# Tuning a nanobody against Listeria acyl carrier protein

The site on this Listeria acyl carrier protein poses a mixed chemical problem: its largely helical surface sets greasy side chains among polar and charged ones. A binder has to cover the former while repaying the latter for any water it displaces. All structures and binding effects here are computed from modelled interfaces, not measured.

Target: MDNLKGQQVFLTLKEFIVDIIGEDVAEFIEIAPSSRFVQDLEMDSIQIVVFAEKVKKEYDMSTKFVGWISKKSMRKIMNMTVGDVVEFIVHKQ

Starting nanobody: EVQLVESGGGLVQPGGSLRLSCAASGRIESIRFMGWFRQAPGQEREFVALITWKRGVADYSDSAKGRFTISRDNAKNTVYLQMNSLKPEDTGVYFCAALGKSLSEKNYWGQGTQVTVSS

Backbone model:
């Protein structure tokens, strides 16, 4: 049920994003797997840290998530999408 | 255990509307999402819509966007699917789903309600 697990994780992350950016902002912005945190959702560094903390707590990924991020180039981090995080969570080892 | 009771299916002409309901009972505190999947004869069960129980954040399949609306009534532990502009392709058995917080937790399914869109 990879498709079902992906949908569950995506909706969890979407709910975190709505919590962080606010319902008023969320009404005017599309939150989809292709949405980039920085360029599309316009999240600042503080909001991204809050998001990362929510992910770590929800999926018990304290060291795995940070390790995964630290291996990426700065360009890849700037272009990271919600779907990239979904795939990481679903496939975590 | 969580029990799901669906209602609201039926026969409708193309362009018509239906409203599906799904009431949840039992240990509902473990449920994070509720929603709808459908299955046409000879097809795999496909995603239609999901909603988060806490904030009401929704997501839809491409075929449902703009035509279907999922909503919740937490006081009644009930989720609804308002289906407008129905097409013959929407024909199938619609299953209510209740999905847990953890990816390893059990998911619950209703028995299904038939939706038939035909002239």

Numbering runs sequentially along each chain, not by an antibody scheme.

## F33→Q

F33, in CDR1, rests against the target's Q8 and L11. If we introduce F33→Q, we see much tighter predicted binding, so the change is kept.

Q33 retains both contacts and hydrogen-bonds to the target's T12 and Q8 backbone. An amide probably suits this partly polar spot because it satisfies groups that a phenyl ring can only cover.

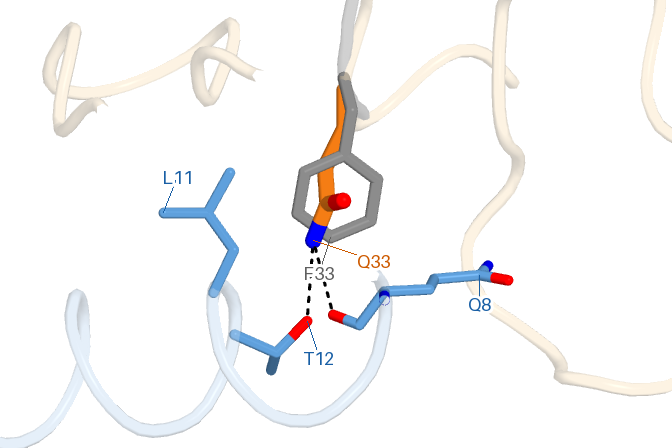
F33→Q beside target Q8, L11 and T12, with the old side chain gray, the new one orange and target residues blue. Only one of the repeated predictions is pictured each time, with dashes for its possible hydrogen bonds; the text counts only contacts that most of the models share.

## L50→G and I51→V

In CDR2, L50 contacts the target's Q7, while I51 only grazes its L11. In terms of predicted binding, this pair is a large step backward from the best design so far.

The mutant has no reliable docked position. Removing the leucine side chain may leave a cavity, though neither change is tested alone.

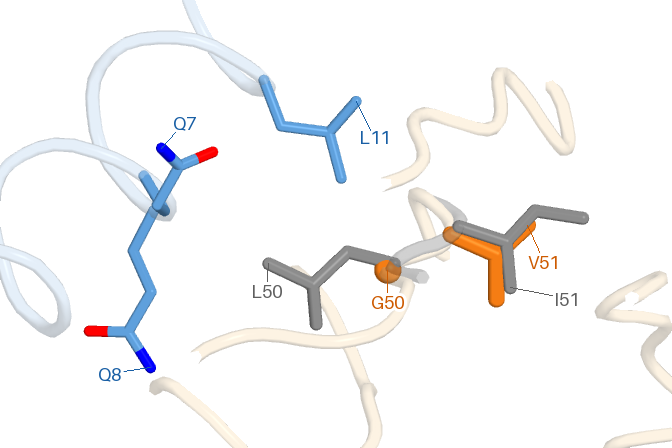
L50→G and I51→V with target Q7, Q8 and L11.

## R55→S

R55, in CDR2, forms salt bridges with the target's D19 and E23 and a backbone hydrogen bond to its E15. Against the target, the R55→S mutant is predicted to perform worse than the best design so far.

Serine hydrogen-bonds to target E15, but is too short and uncharged to replace the bridges. New salt bridges elsewhere apparently fail to compensate.

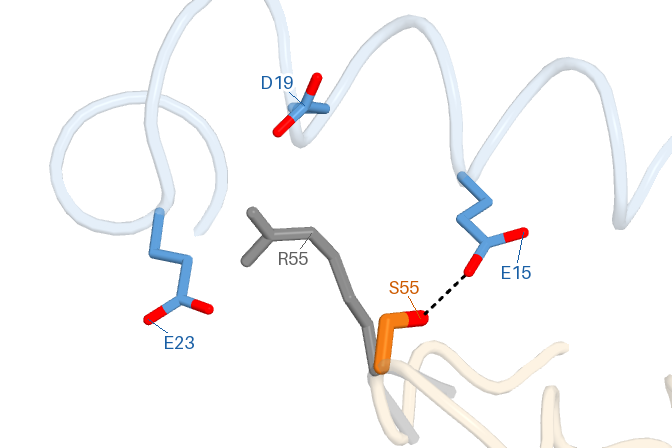
R55→S with target E15, D19 and E23.

## R32→Q, G100→P and K101→R

R32, in CDR1, now has no lasting target contact. In CDR3, G100's backbone hydrogen-bonds to target Q8, and K101 lies against target E58. Once these changes are in the sequence, predicted affinity is higher, and all three carry forward.

Q32 hydrogen-bonds to the target's Q8, T12 and E58, and R101 makes a salt bridge with that same glutamate. P100 preserves the backbone bond and may stiffen the loop. Any of them could contribute.

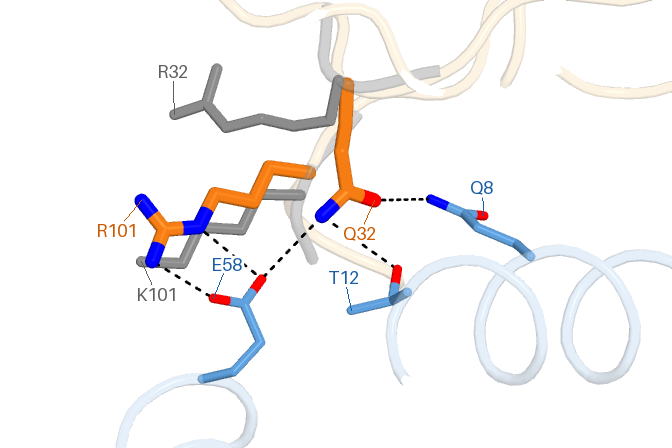
K101→R and R32→Q with target Q8, T12 and E58.

## T52→P, R55→D and A58→G

In CDR2, T52 touches target L11 and hydrogen-bonds to target E15, R55 pairs with target D19 and E23, and A58's backbone bonds to target K14. The computed verdict on this trio is greatly reduced binding.

No dependable complex emerges. Aspartate would face a patch of like charge, proline removes a hydrogen-bonding hydroxyl, and glycine may loosen the backbone.

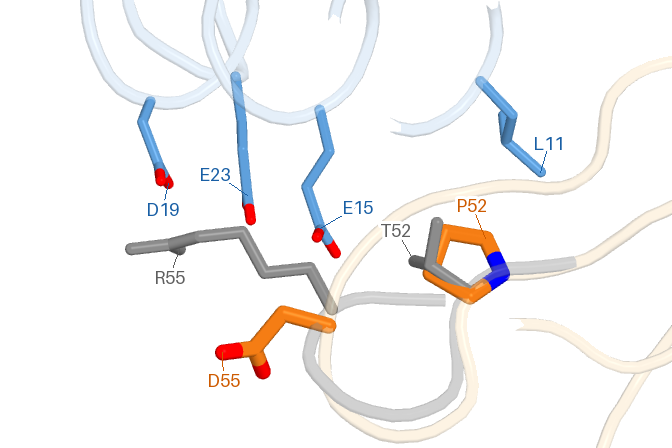
R55→D and T52→P, laid onto the earlier design's pose, with target L11, E15, D19 and E23.

## V57→G and A58→S

V57, in CDR2, nestles among the target's L11, K14, E15 and V18, next to A58's backbone bond with target K14. For this binder, the pair is predicted to hinder binding.

S58 keeps that bond, but G57 trades all of valine's packing for a backbone hydrogen bond to target E15. The lost nonpolar cover is the likelier cost.

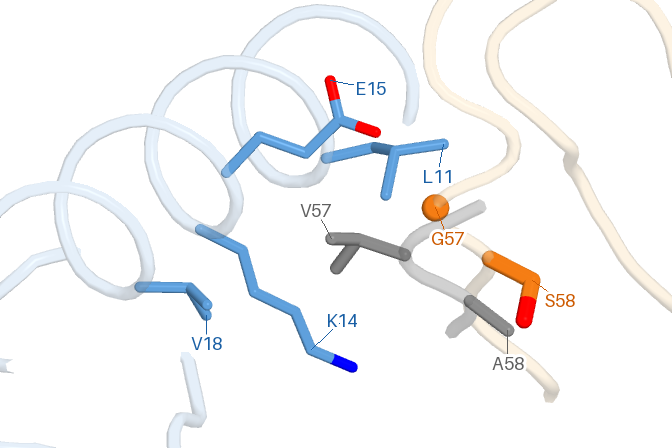
V57→G and A58→S with target L11, K14, E15 and V18.

## P100→E and N107→G

In CDR3, P100 makes a backbone bond to target Q8, and N107 brushes target L4 and Q8. If we introduce both changes, we see looser predicted binding.

E100 keeps the backbone bond, yet Q32 loses its hydrogen bonds to target Q8 and T12. A floppier loop or added negative charge near an acidic surface could be responsible.

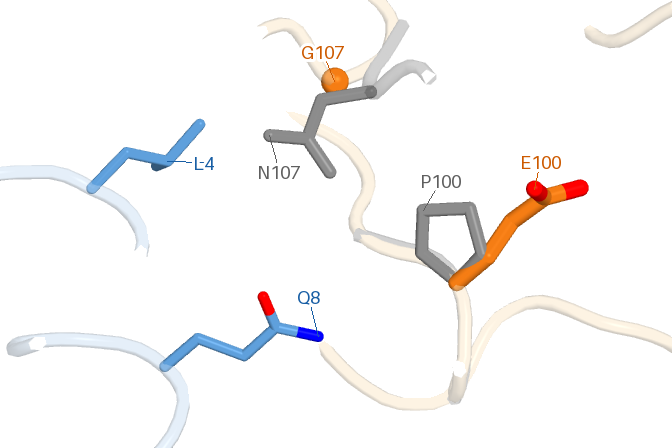
P100→E and N107→G with target L4 and Q8.

## Q33→W, L50→F and L99→Y

Q33 hydrogen-bonds to target Q8 and T12, L50 meets target Q7, and CDR3's L99 leans on target L4 and Q8. In terms of modelled binding, these changes fall far behind the best design so far.

The mutant cannot be placed with confidence. Three aromatic rings probably crowd the interface, and tryptophan is unlikely to reproduce glutamine's hydrogen bonds.

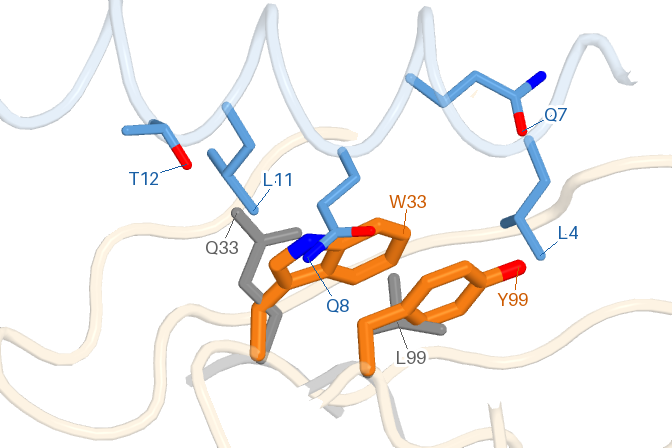
Q33→W and L99→Y, laid onto the earlier design's pose, with target L4, Q7, Q8, L11 and T12.

## K54→R and E105→D

K54, in CDR2, only skims target E15, and E105, in CDR3, makes no persistent contact. Against the target, this mutant is predicted to outperform the best design so far, so both changes stay.

R54 forms salt bridges with target E15 and D19, although Q32's hydrogen bonds disappear. D105 remains unengaged, which points to arginine as the likelier contributor. Its broad guanidinium group may span two carboxylates more easily than lysine's amine.

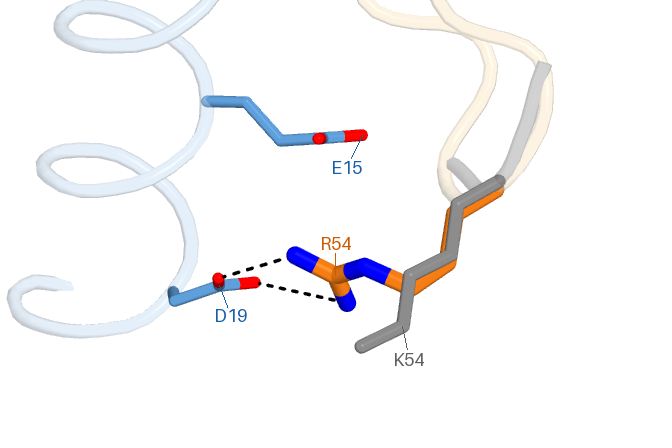
K54→R with target E15 and D19.

## R54→I, G56→D and L99→Y

R54 bridges target E15 and D19, neighboring G56 lightly touches the same glutamate, and L99 contacts target L4 and Q8. Once these changes are in, expected affinity is much lower.

I54 forms no bridges, D56 finds no partner, and Y99 keeps target Q8 but loses L4. Swapping a positive charge for a negative one beside the acidic patch probably compounds the lost packing.

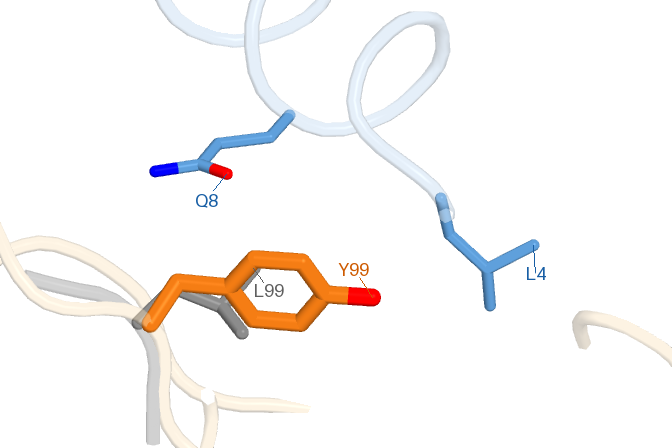
L99→Y with target L4 and Q8.

## R54→L

Here R54, with its salt bridges to target E15 and D19, changes alone. The verdict on R54→L is reduced predicted binding.

Leucine hardly reaches target E15, and both bridges vanish. Nonpolar bulk seems a poor substitute for charge pairing.

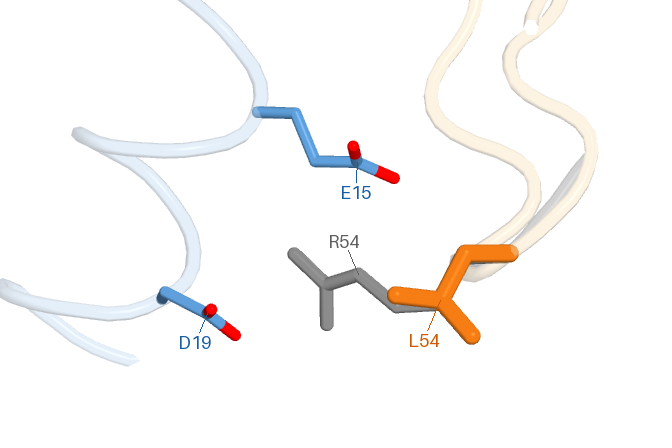
R54→L with target E15 and D19.

## N107→D

N107 sits at the interface's edge, grazing target L4 and Q8. For this binder, N107→D is predicted to be roughly binding-neutral, and asparagine stays.

D107 still brushes target L4, while framework W109 loses its contact there. Position 107 probably contributes little directly.

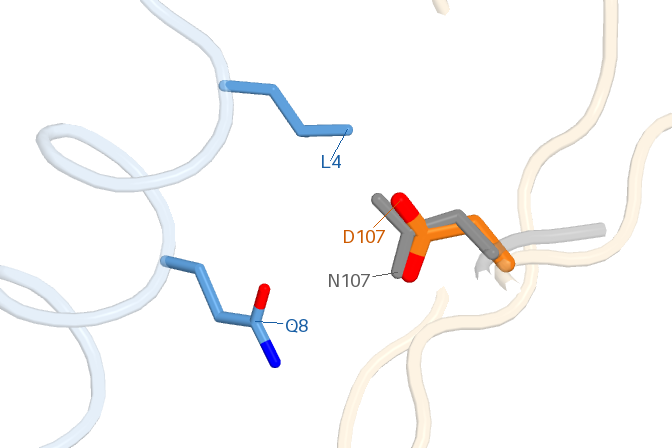
N107→D with target L4 and Q8.

## R54→K, R55→N and R101→G

Between them, these arginines form salt bridges with the target's E15, D19, E23 and E58. If we introduce all three changes, we see far looser predicted binding.

All those bridges go, although N55 hydrogen-bonds to target E15. K54 again makes only glancing contact despite its charge, suggesting that arginine's geometry matters too.

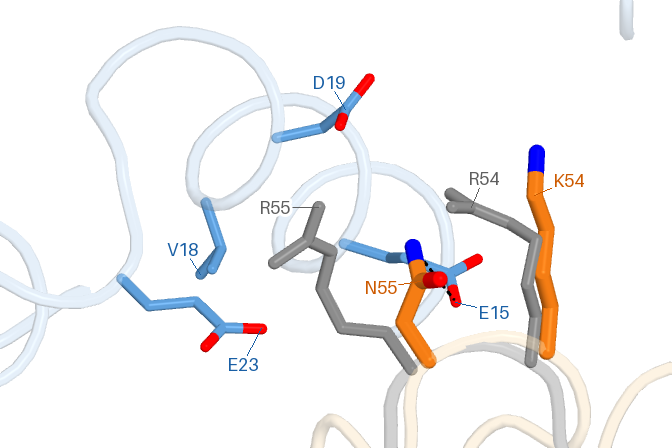
R55→N and R54→K with target E15, V18, D19 and E23.

## R54→P

R54 again starts out paired with target E15 and D19. In terms of predicted binding, R54→P is a step backward from the best design so far.

Proline makes no stable contact, and R55 loses its backbone bond to target E15 and its contact with target V18. Besides removing the bridges, proline may distort the loop.

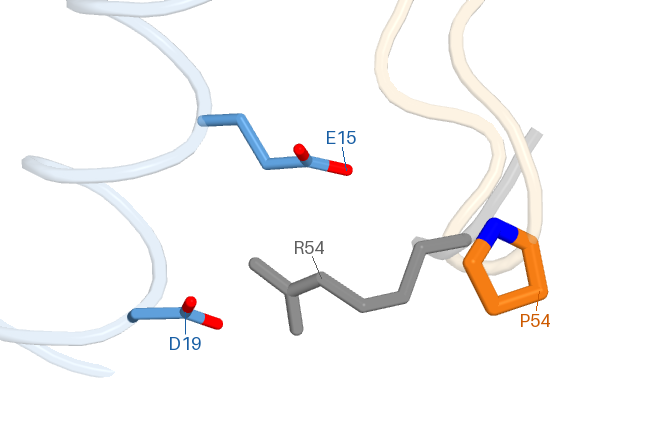
R54→P with target E15 and D19.

## I51→V, R54→W and L103→F

I51 grazes target L11, R54 bridges target E15 and D19, and CDR3's L103 fits against target Q8, V9, Y59 and Q93. This mutant is predicted to perform worse against the target than the best design so far.

V51 behaves like isoleucine, W54 loses the bridges, and F103 gives up only target Q8. Q32's hydrogen bonds return, but apparently not to sufficient effect. Given the other results at 54, losing arginine could explain the drop by itself.

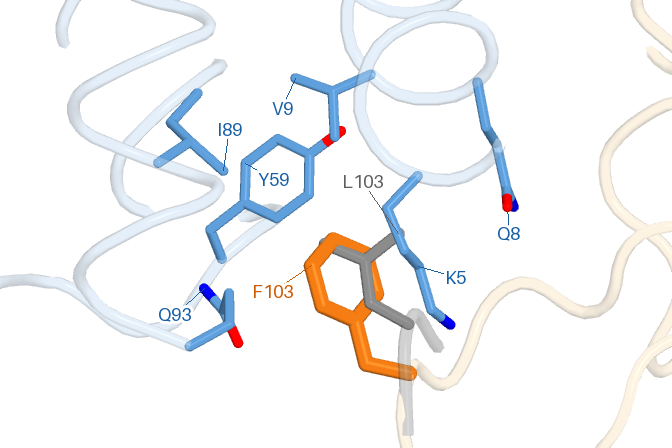
L103→F with target K5, Q8, V9, Y59, I89 and Q93.

## Q33→E, R55→S and L99→G

Q33 hydrogen-bonds to target Q8 and T12, R55 pairs with target D19 and E23, and L99 covers target L4 and Q8. Once these changes are in the sequence, predicted affinity is far lower.

No convincing binding arrangement is found. R55→S is already unfavorable alone. Glutamate also lacks glutamine's donor for a backbone carbonyl, and glycine removes leucine's packing.

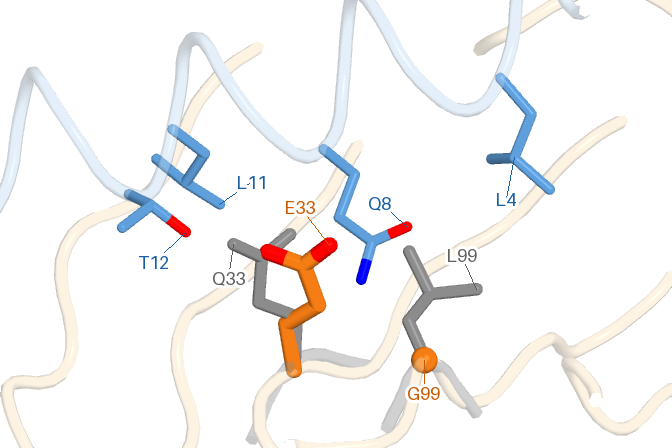
Q33→E and L99→G, laid onto the earlier design's pose, with target L4, Q8, L11 and T12.

## What this target wants

The best design overall combines R32→Q, F33→Q, K54→R, G100→P, K101→R and E105→D. It is predicted to bind far better than the start, with a confidently modelled interface.

Final sequence: EVQLVESGGGLVQPGGSLRLSCAASGRIESIQQMGWFRQAPGQEREFVALITWRRGVADYSDSAKGRFTISRDNAKNTVYLQMNSLKPEDTGVYFCAALPRSLSDKNYWGQGTQVTVSS

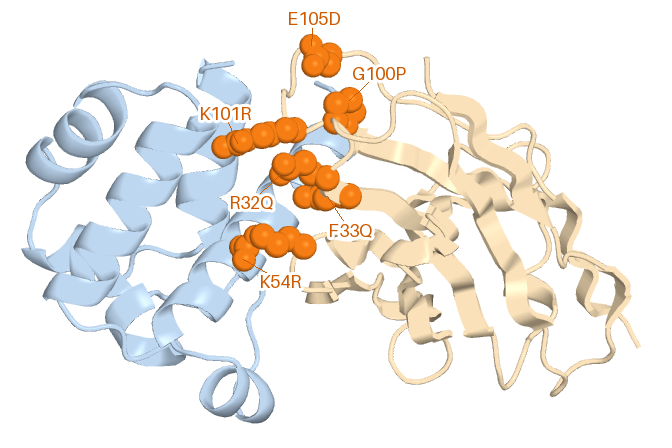
The final complex, with the target pale blue, the binder pale orange and side chains that differ from the start as orange spheres.

The predictions favor glutamine at binder position 33, hydrogen-bonding to target Q8 and T12, and arginines at 54 and 55 facing target E15, D19 and E23. Single changes support each choice. R101, paired with target E58, and P100 are also favored, but only as part of a group.

Around these, the models favor keeping T52's hydroxyl and the moderately sized aliphatic side chains of L50, V57, L99 and L103, though that evidence comes from combined changes. Framework F37, F47 and W109 cover target L4 and Q7 but are untested.

The predictions disfavor replacing either CDR2 arginine, adding acids near the target's acidic patch, and turning packing residues into glycines or bulky aromatics.